Scientist: The target is a DUF424 family protein from a Candidatus Woesearchaeota archaeon, possibly a single domain of it: MISIKFHENVVACCDNELIGKTFEEEKLFLNISKRFYEGELFDEEKVIKVLSEANNLSLVGEKIIGLALKEGFINEEDVIRVQGVPHAQIYICE

The starting minibinder is: GIETKILTVEELEKLRGKSFKEFARYLKENFGMKDKDIESFEDVFDHILENNLPIRIKKRISQ

Predicted complex (target, then binder):
Amino acid sequence: MISIKFHENVVACCDNELIGKTFEEEKLFLNISKRFYEGELFDEEKVIKVLSEANNLSLVGEKIIGLALKEGFINEEDVIRVQGVPHAQIYICE
Amino acid sequence: GIETKILTVEELEKLRGKSFKEFARYLKENFGMKDKDIESFEDVFDHILENNLPIRIKKRISQ
């Protein structure tokens, strides 16, 4: 299951089991805070619909990143890993 | 086309402790962002500062 929290301008998606964890590697620090990522639980089909309508994304975890790559919402170059945990942030400007 | 620019962890470290207003000015001056686009960062500013990760900004370039 994927947790999705709808912020005013960003949709934050996280594999539910990762919420509340922190990961650190070299200079990188990933804090998967409940405030930013804990929201409603969605299955894969509903997640795809949400991603198709979103403009700005913050994604954390193998499940959500794998899904987003498969469906073409992000590219491999968008993905950063911290202690093996994948994360992608997409902010689109005009 | 689309231009990708990166806000590096080094830049974030220099911006740490500054206000959102100062952060927004940095984005305008160094990334050419408009006020409308900068609003996207207002509700995530605290989250950005709780982390230390490069941020990829994809800018649509008019043809």
């Amino acid at each position: 299951m994927i947790s999705i929290k709808f912020h005013e301008n960003v949709v934050a998606c996280c594999d539910n089991e990762l919420i509340g964890k922190t990961f650190e590697e070299e200079k990188l620090f990933l804090n998967i805070s409940k405030r930013f990522y804990e929201g409603e639980l969605f299955d894969e089909e509903k997640v795809i619909k949400v991603l198709s309508e979103a403009n700005n994304l913050s994604l954390v975890g193998e499940k959500i990143i794998g899904l987003a790559l498969k469906e073409g919402f992000i590219n491999e170059e968008d993905v950063i890993r911290v202690q093996g945990v994948p994360h992608a942030q997409i902010y689109i400007c005009e | 086309g689309i231009e990708t620019k990166i806000l590096t962890v080094e830049e974030l470290e220099k911006l740490r402790g500054k206000s959102f207003k100062e952060f927004a000015r940095y984005l305008k001056e160094n990334f050419g962002m408009k006020d409308k686009d900068i609003e996207s960062f207002e509700d995530v500013f605290d989250h950005i500062l709780e982390n230390n990760l490069p941020i990829r900004i994809k800018k649509r370039i008019s043809q």

Colleague: Every structure and every effect on binding here is computed, a prediction model's judgment of the interface rather than a measurement.

Scientist: The first mutant has glycine in place of Pro54 and phenylalanine in place of Ile55. The proline, in a binder loop, rests on target Ile80, and the isoleucine, in the following strand, on target Tyr91. What happens?

Colleague: The modelled interface deteriorates sharply. Gly54 only grazes target Ile80, while Phe55 lies against target Gln89 and Tyr91. Glycine may loosen the approach to the strand, or the ring may be too bulky; the pair doesn't separate these possibilities.

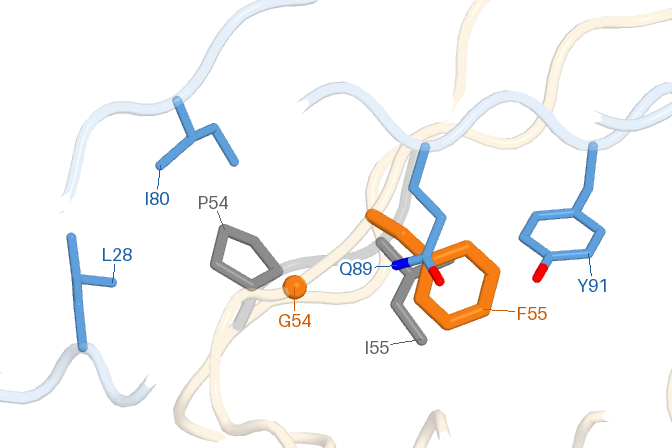
Glycine in place of Pro54 and phenylalanine in place of Ile55 near target Ile80, Gln89 and Tyr91, with old side chains gray, new ones orange and target residues blue. In every panel, a dashed line is a polar contact in that particular model; only those that persist from model to model count as bonds in the text.

Scientist: What about glutamine in place of both Glu50 and Arg56? Glu50, in the binder's third helix, forms a salt bridge with target Arg35, and Arg56, in the strand, with target Glu77 and Asp78.

Colleague: By the model, binding is about as likely as before. The salt bridges go, but Gln56 contacts target Asp78 and Ile90, and its backbone hydrogen-bonds with target Gln89 and Tyr91. Either those bridges add little or the backbone pairing compensates.

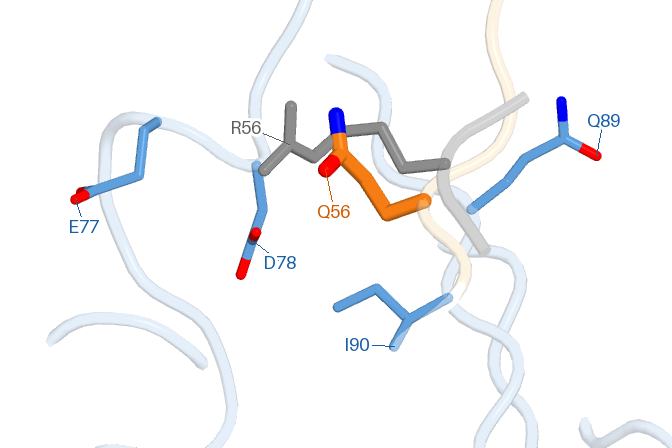
Glutamine in place of Arg56, with target Glu77, Asp78, Gln89 and Ile90.

Scientist: And serine in place of Asp37, with lysine in place of Arg56? Asp37, in the third helix, touches target Cys93 and hydrogen-bonds to the backbone of target Glu94. Arg56 pairs with the two acids.

Colleague: The modelled interface holds steady. Ser37 makes the same contacts as aspartate, and Lys56 keeps the salt bridge to target Asp78 while bonding to the backbone of target Glu77. Each seems an adequate stand-in.

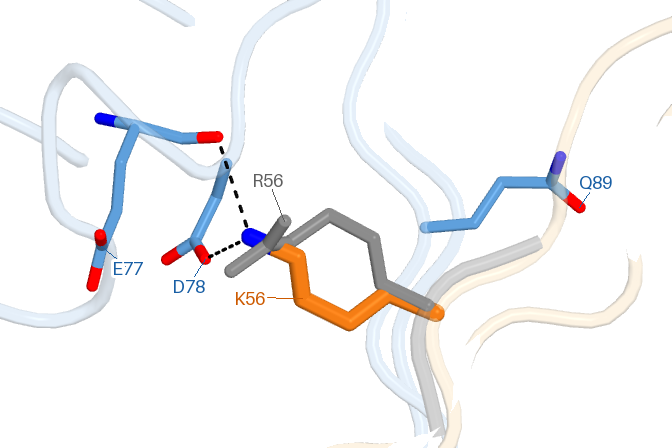
Lysine in place of Arg56, with target Glu77, Asp78 and Gln89.

Scientist: Suppose arginine goes in place of Ile55, which leans on target Tyr91.

Colleague: There's no real change in the prediction. Arg55 leaves the tyrosine and hydrogen-bonds to target His87 and Gln89. The site is probably open enough to exchange a nonpolar contact for polar ones.

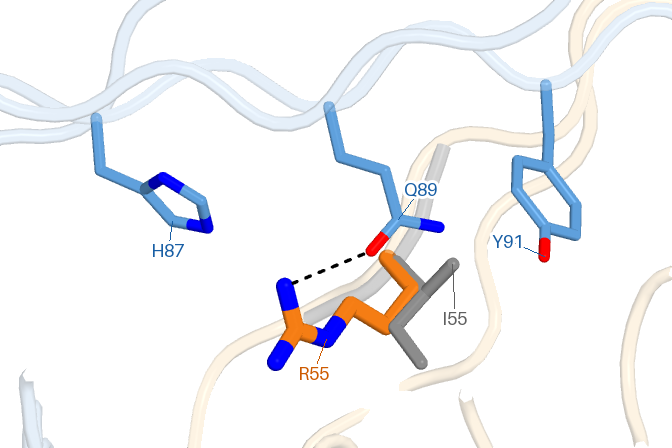
Arginine in place of Ile55, with target His87, Gln89 and Tyr91.

Scientist: Then valine in place of Ile55, a shorter side chain opposite target Tyr91?

Colleague: The mutant is about as likely to bind, by the model. Val55 touches target Gln89 instead. Since both arginine and valine give up the tyrosine contact without cost, it appears dispensable at this position.

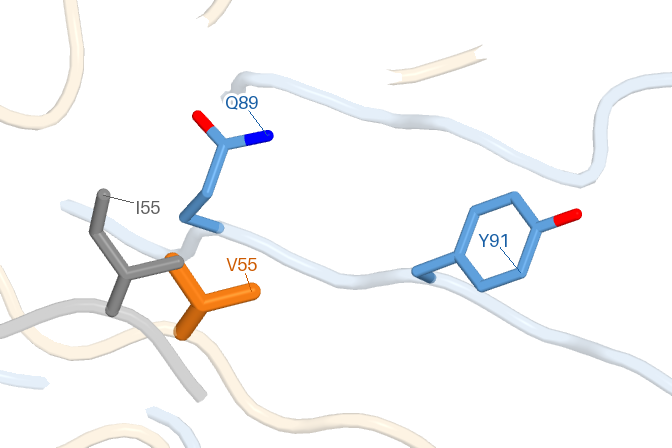
Valine in place of Ile55, with target Gln89 and Tyr91.

Scientist: How about leucine in place of Ser40? The serine sits in the third helix, against target Asn9.

Colleague: The modelled interface improves, and this mutant becomes the parent sequence. Leu40 reaches target Asn56 and Tyr91. Nearby, binder Asp43 gains contacts with target His7 and Glu8 and a hydrogen bond to the backbone of target Val10. Leucine likely fills space beside the aromatic ring that serine leaves empty, seating the helix better.

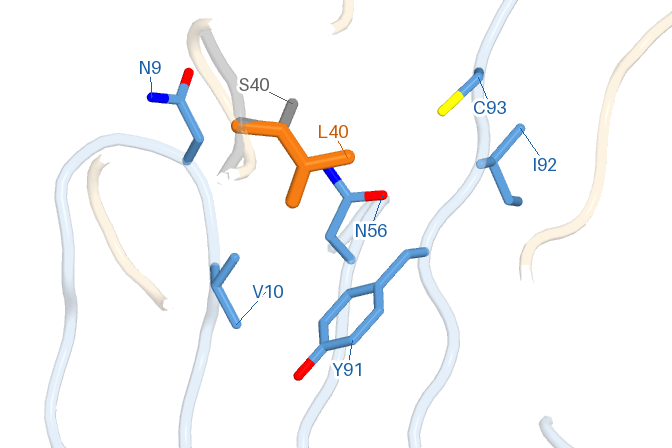
Leucine in place of Ser40, with target Asn9, Val10, Asn56 and Tyr91.

Scientist: In that helix, take histidine in place of Glu39 and glutamate in place of Asp46. Glu39 has a backbone hydrogen bond to target Asn9, and Asp46 hardly reaches target Arg35.

Colleague: Predicted binding stays level. His39 only brushes target Asn9, while the longer Glu46 forms a salt bridge with target Arg35. Both changes could be minor, or they could cancel.

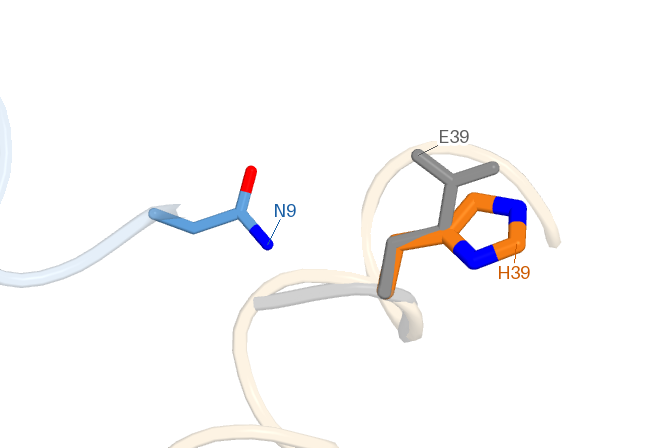
Histidine in place of Glu39, beside target Asn9.

Scientist: What does glutamine in place of Lys59 do? That strand residue makes only glancing contact with target Cys93 and Glu94.

Colleague: It leaves the modelled interface no better or worse. Gln59 hydrogen-bonds to the backbone of target Glu94, but a bond at the chain's end, probably competing with water, may be worth little.

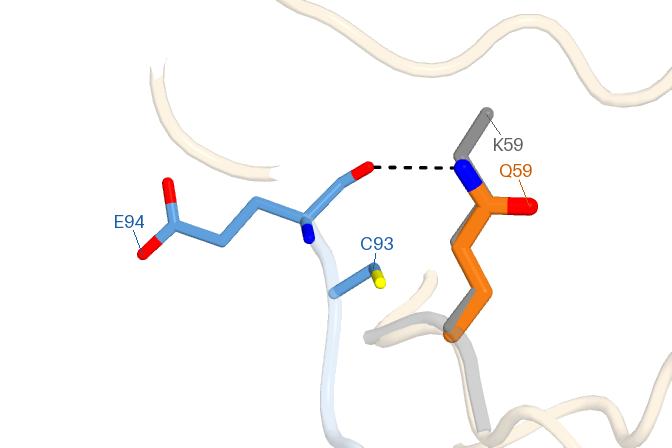
Glutamine in place of Lys59, with target Cys93 and Glu94.

Scientist: And histidine in place of Glu39 alone, where the backbone bonds to target Asn9?

Colleague: The model finds binding about equally likely. His39 again loses that bond, so it seems expendable. This also suggests that the earlier Glu46 salt bridge had no loss to offset and simply adds little.

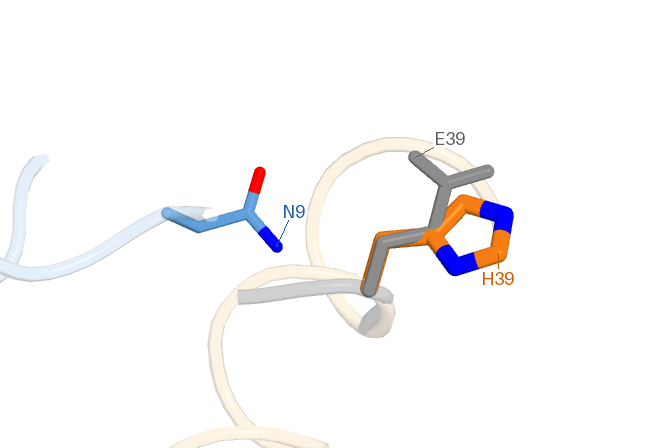
Histidine in place of Glu39 as a single mutation, beside target Asn9.

Scientist: Now glycine in place of Val44 and leucine in place of Arg56. The valine, in the third helix, nestles among target Val10, Phe36 and Tyr91. The arginine engages target Glu77 and Asp78.

Colleague: This one is less likely to bind, by the model. Gly44 scarcely contacts the aromatic rings, and binder Leu40 loses target Asn56 and Tyr91. Leu56 gives up the salt bridge, though it touches target Asp78 and Ile90. I suspect the emptied hydrophobic site, since glutamine at 56 was tolerated, but this pair can't establish that.

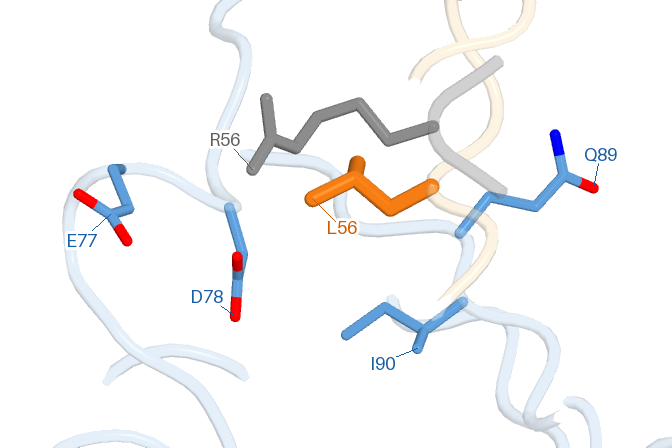
Leucine in place of Arg56, with target Glu77, Asp78, Gln89 and Ile90.

Scientist: What if proline goes in place of Val44, on that hydrophobic patch, and glutamine in place of Asn52? The asparagine, in a binder loop, bonds to the backbones of target Lys27 and Phe29.

Colleague: The modelled interface deteriorates badly. Pro44 still touches all of valine's partners, but binder Leu40 loses target Tyr91. Gln52 keeps the backbone pairing with target Phe29 and drops the bond to target Lys27. Proline lacks the amide hydrogen a helix needs, so distortion is plausible, although Gln52 may contribute too.

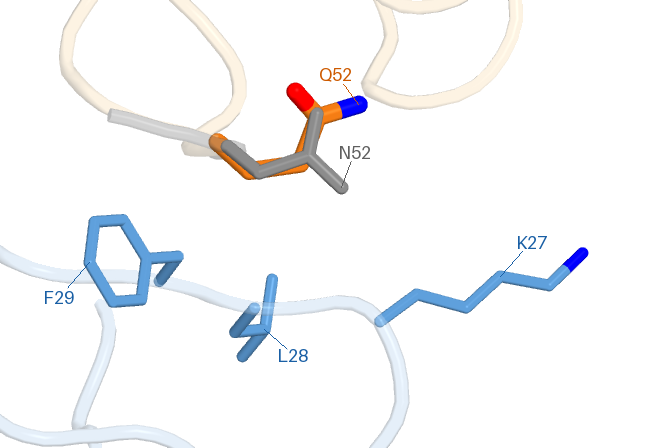
Glutamine in place of Asn52, with target Lys27, Leu28 and Phe29.

Scientist: Consider glutamate in place of Asp46, which is just short of target Arg35, with leucine in place of Arg56, the partner of target Glu77 and Asp78.

Colleague: The predicted chance of binding hardly moves. Glu46 bridges to target Arg35 again, and Leu56 merely skims the acids. That points further toward Gly44 as the problem in the earlier pairing with Leu56.

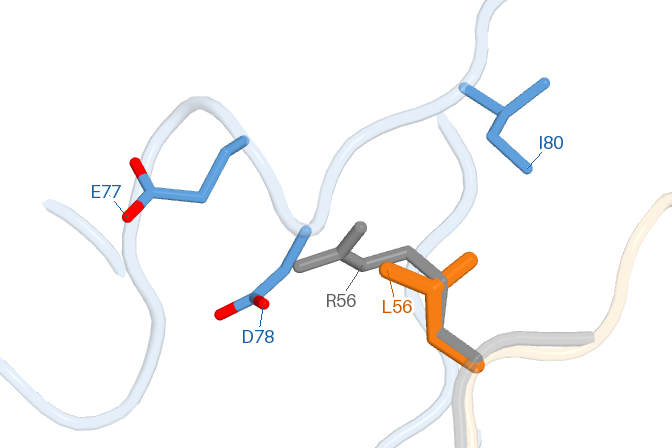
Leucine in place of Arg56, with target Glu77, Asp78 and Ile80.

Scientist: Does valine in place of Ile6 matter? It's in the binder's first strand, with no consistent target contact.

Colleague: The modelled interface is essentially unchanged. Val6 is also out of contact, and a similar branched side chain presumably preserves the strand.

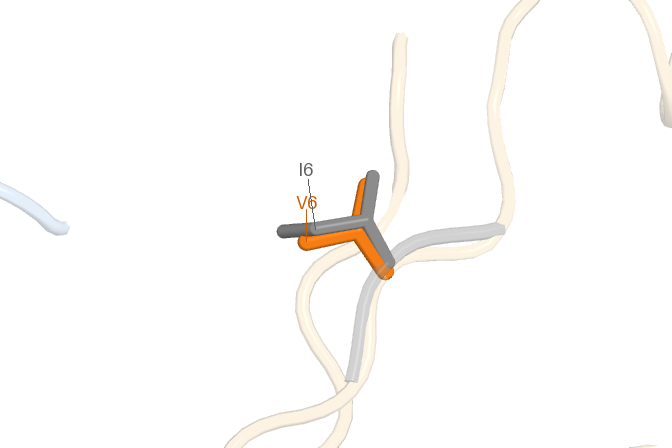
Valine in place of Ile6, with no target residue near enough to draw.

Scientist: Next is valine in place of Met33 and histidine in place of Lys59. The methionine, in a binder loop, touches target Cys93, and the lysine just brushes target Cys93 and Glu94.

Colleague: By the model, this mutant is more likely to bind, so it becomes the parent sequence, with Leu40 retained. Val33 and His59 both lie against target Cys93. Binder Phe41 now reaches it too, and binder Lys58 gains target Ile92. Snugger packing around the end of the target's strand may explain it, but neither mutation can be credited alone.

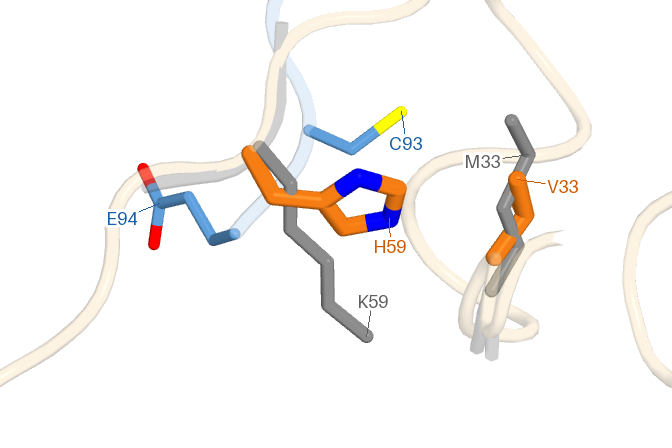
Valine in place of Met33 and histidine in place of Lys59, with target Cys93 and Glu94.

Scientist: What about glycine in place of Val44 by itself, facing target Val10, Phe36 and Tyr91?

Colleague: Binding becomes far less likely, by the model. Gly44 makes almost no contact, and binder Leu40 again loses target Asn56 and Tyr91. So this mutation is damaging on its own, probably because it leaves a cavity and makes the helix more flexible.

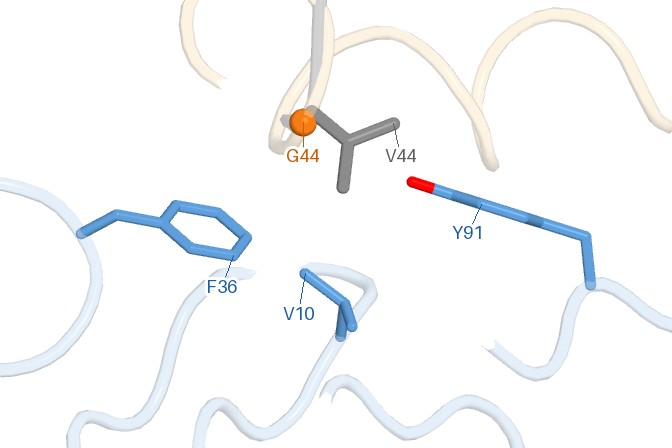
Glycine in place of Val44, with target Val10, Phe36 and Tyr91.

Scientist: And histidine in place of Arg56, with tryptophan in place of Lys58? Arg56 bridges to target Glu77 and Asp78. Lys58 also bridges to target Asp78, touches target Ile92 and pairs by its backbone with target Tyr91 and Cys93.

Colleague: The modelled interface suffers a large deterioration. His56 makes only faint contacts. Trp58 keeps the backbone pairing and spreads over target Asp78, Ile90, Tyr91 and Ile92, but neither position now offers the acids a salt bridge. Losing both charges, or crowding by tryptophan, could be responsible.

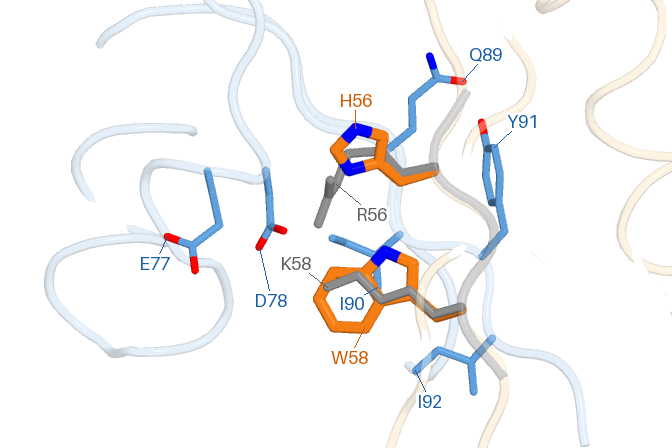
Histidine in place of Arg56 and tryptophan in place of Lys58, with target Glu77, Asp78, Ile90, Tyr91 and Ile92.

Scientist: How does tyrosine fare in place of Leu40, which rests on target Asn56 and Tyr91?

Colleague: It is much less likely to bind, by the model. Tyr40 touches target Asn9 and Asn56 but misses target Tyr91, and binder Asp43 loses its contact with target His7 and its bond to the backbone of target Glu8. The site seems sized for leucine: serine underfills it, and a rigid ring may displace the helix.

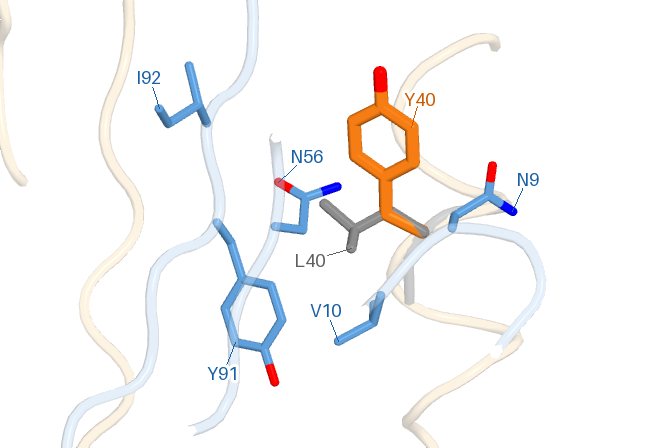
Tyrosine in place of Leu40, with target Asn9, Val10, Asn56 and Tyr91.

Scientist: What of leucine in place of Arg56 alone, at target Glu77 and Asp78?

Colleague: The modelled interface is about as good as the parent's. Leu56 has only marginal contacts, so arginine's salt bridges appear optional, perhaps because binder Lys58 still pairs with target Asp78.

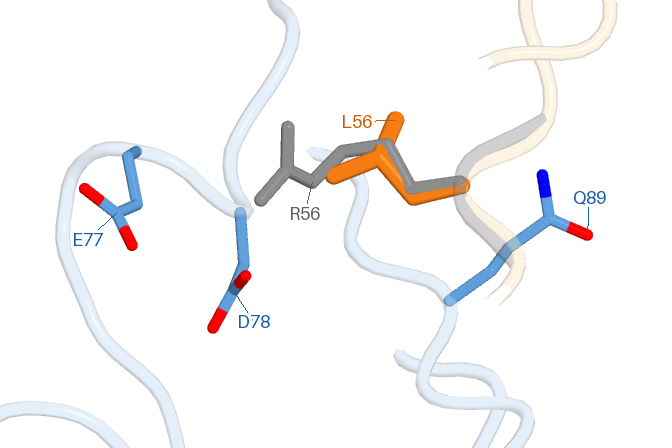
Leucine in place of Arg56 as a single mutation, with target Glu77, Asp78 and Gln89.

Scientist: And serine in place of Phe41, the helix residue lying against target Tyr91 and Cys93?

Colleague: The modelled interface deteriorates severely. Ser41 loses both partners and only grazes target Glu8, while binder Leu40 and Asp43 shed contacts too. The ring probably anchors the helix against the target's strand, a job a small polar side chain can't do.

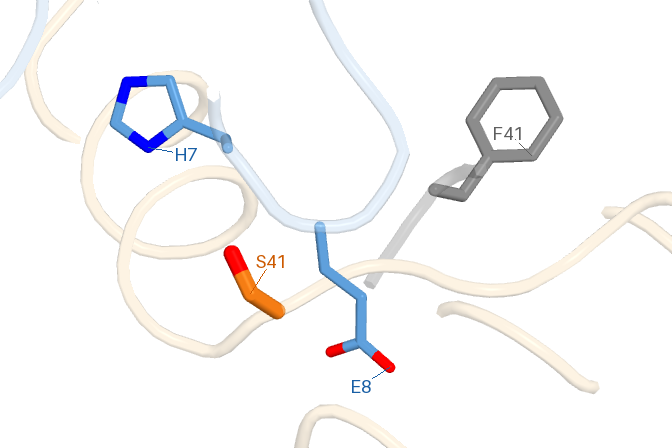
Serine in place of Phe41, with the old binder overlaid on the new pose and target His7 and Glu8 shown.

Scientist: Which design comes out best overall?

Colleague: The one with valine in place of Met33, leucine in place of Ser40 and histidine in place of Lys59. Its interface is confidently predicted, and by the model it is far more likely to bind than the starting design: GIETKILTVEELEKLRGKSFKEFARYLKENFGVKDKDIELFEDVFDHILENNLPIRIKHRISQ

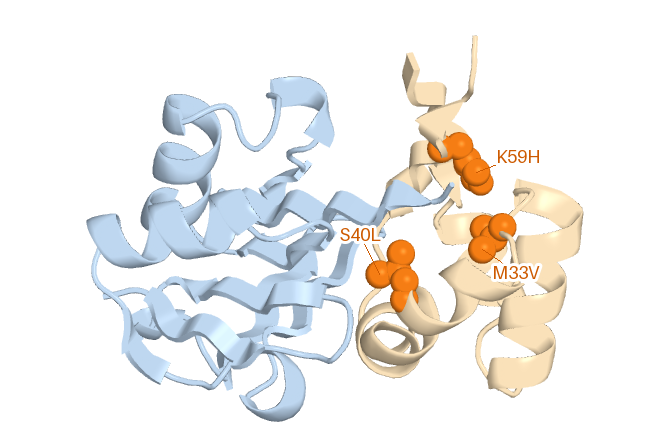
The whole final complex, with the target pale blue, the binder pale orange and the side chains that differ from the start as orange spheres.

Scientist: So what does this target want from a binder?

Colleague: The predictions favor a helix with a well-fitted hydrophobic face over target Val10, Phe36, Tyr91 and Cys93. On the binder, that means leucine at 40, a large nonpolar ring such as phenylalanine at 41 and a compact branched side chain such as valine at 44. They also favor Val33 and His59 together around target Cys93.

Alongside the helix, the favored design pairs a strand with the backbone of target Tyr91 and Cys93, with Lys58 facing target Asp78. Keeping Lys58, Asn52 and Pro54 is prudent, though each was changed only together with another residue. Binder positions 39, 46, 55, 56 and 59 accept some variety, and the extra salt bridge and hydrogen bonds tried there bring no predicted gain.

The predictions argue against hollowing out 41 or 44, putting a ring as large as tyrosine at 40 and, less certainly, placing proline in the helix, combining glycine at 54 with phenylalanine at 55, or swapping both basic residues at 56 and 58 for rings.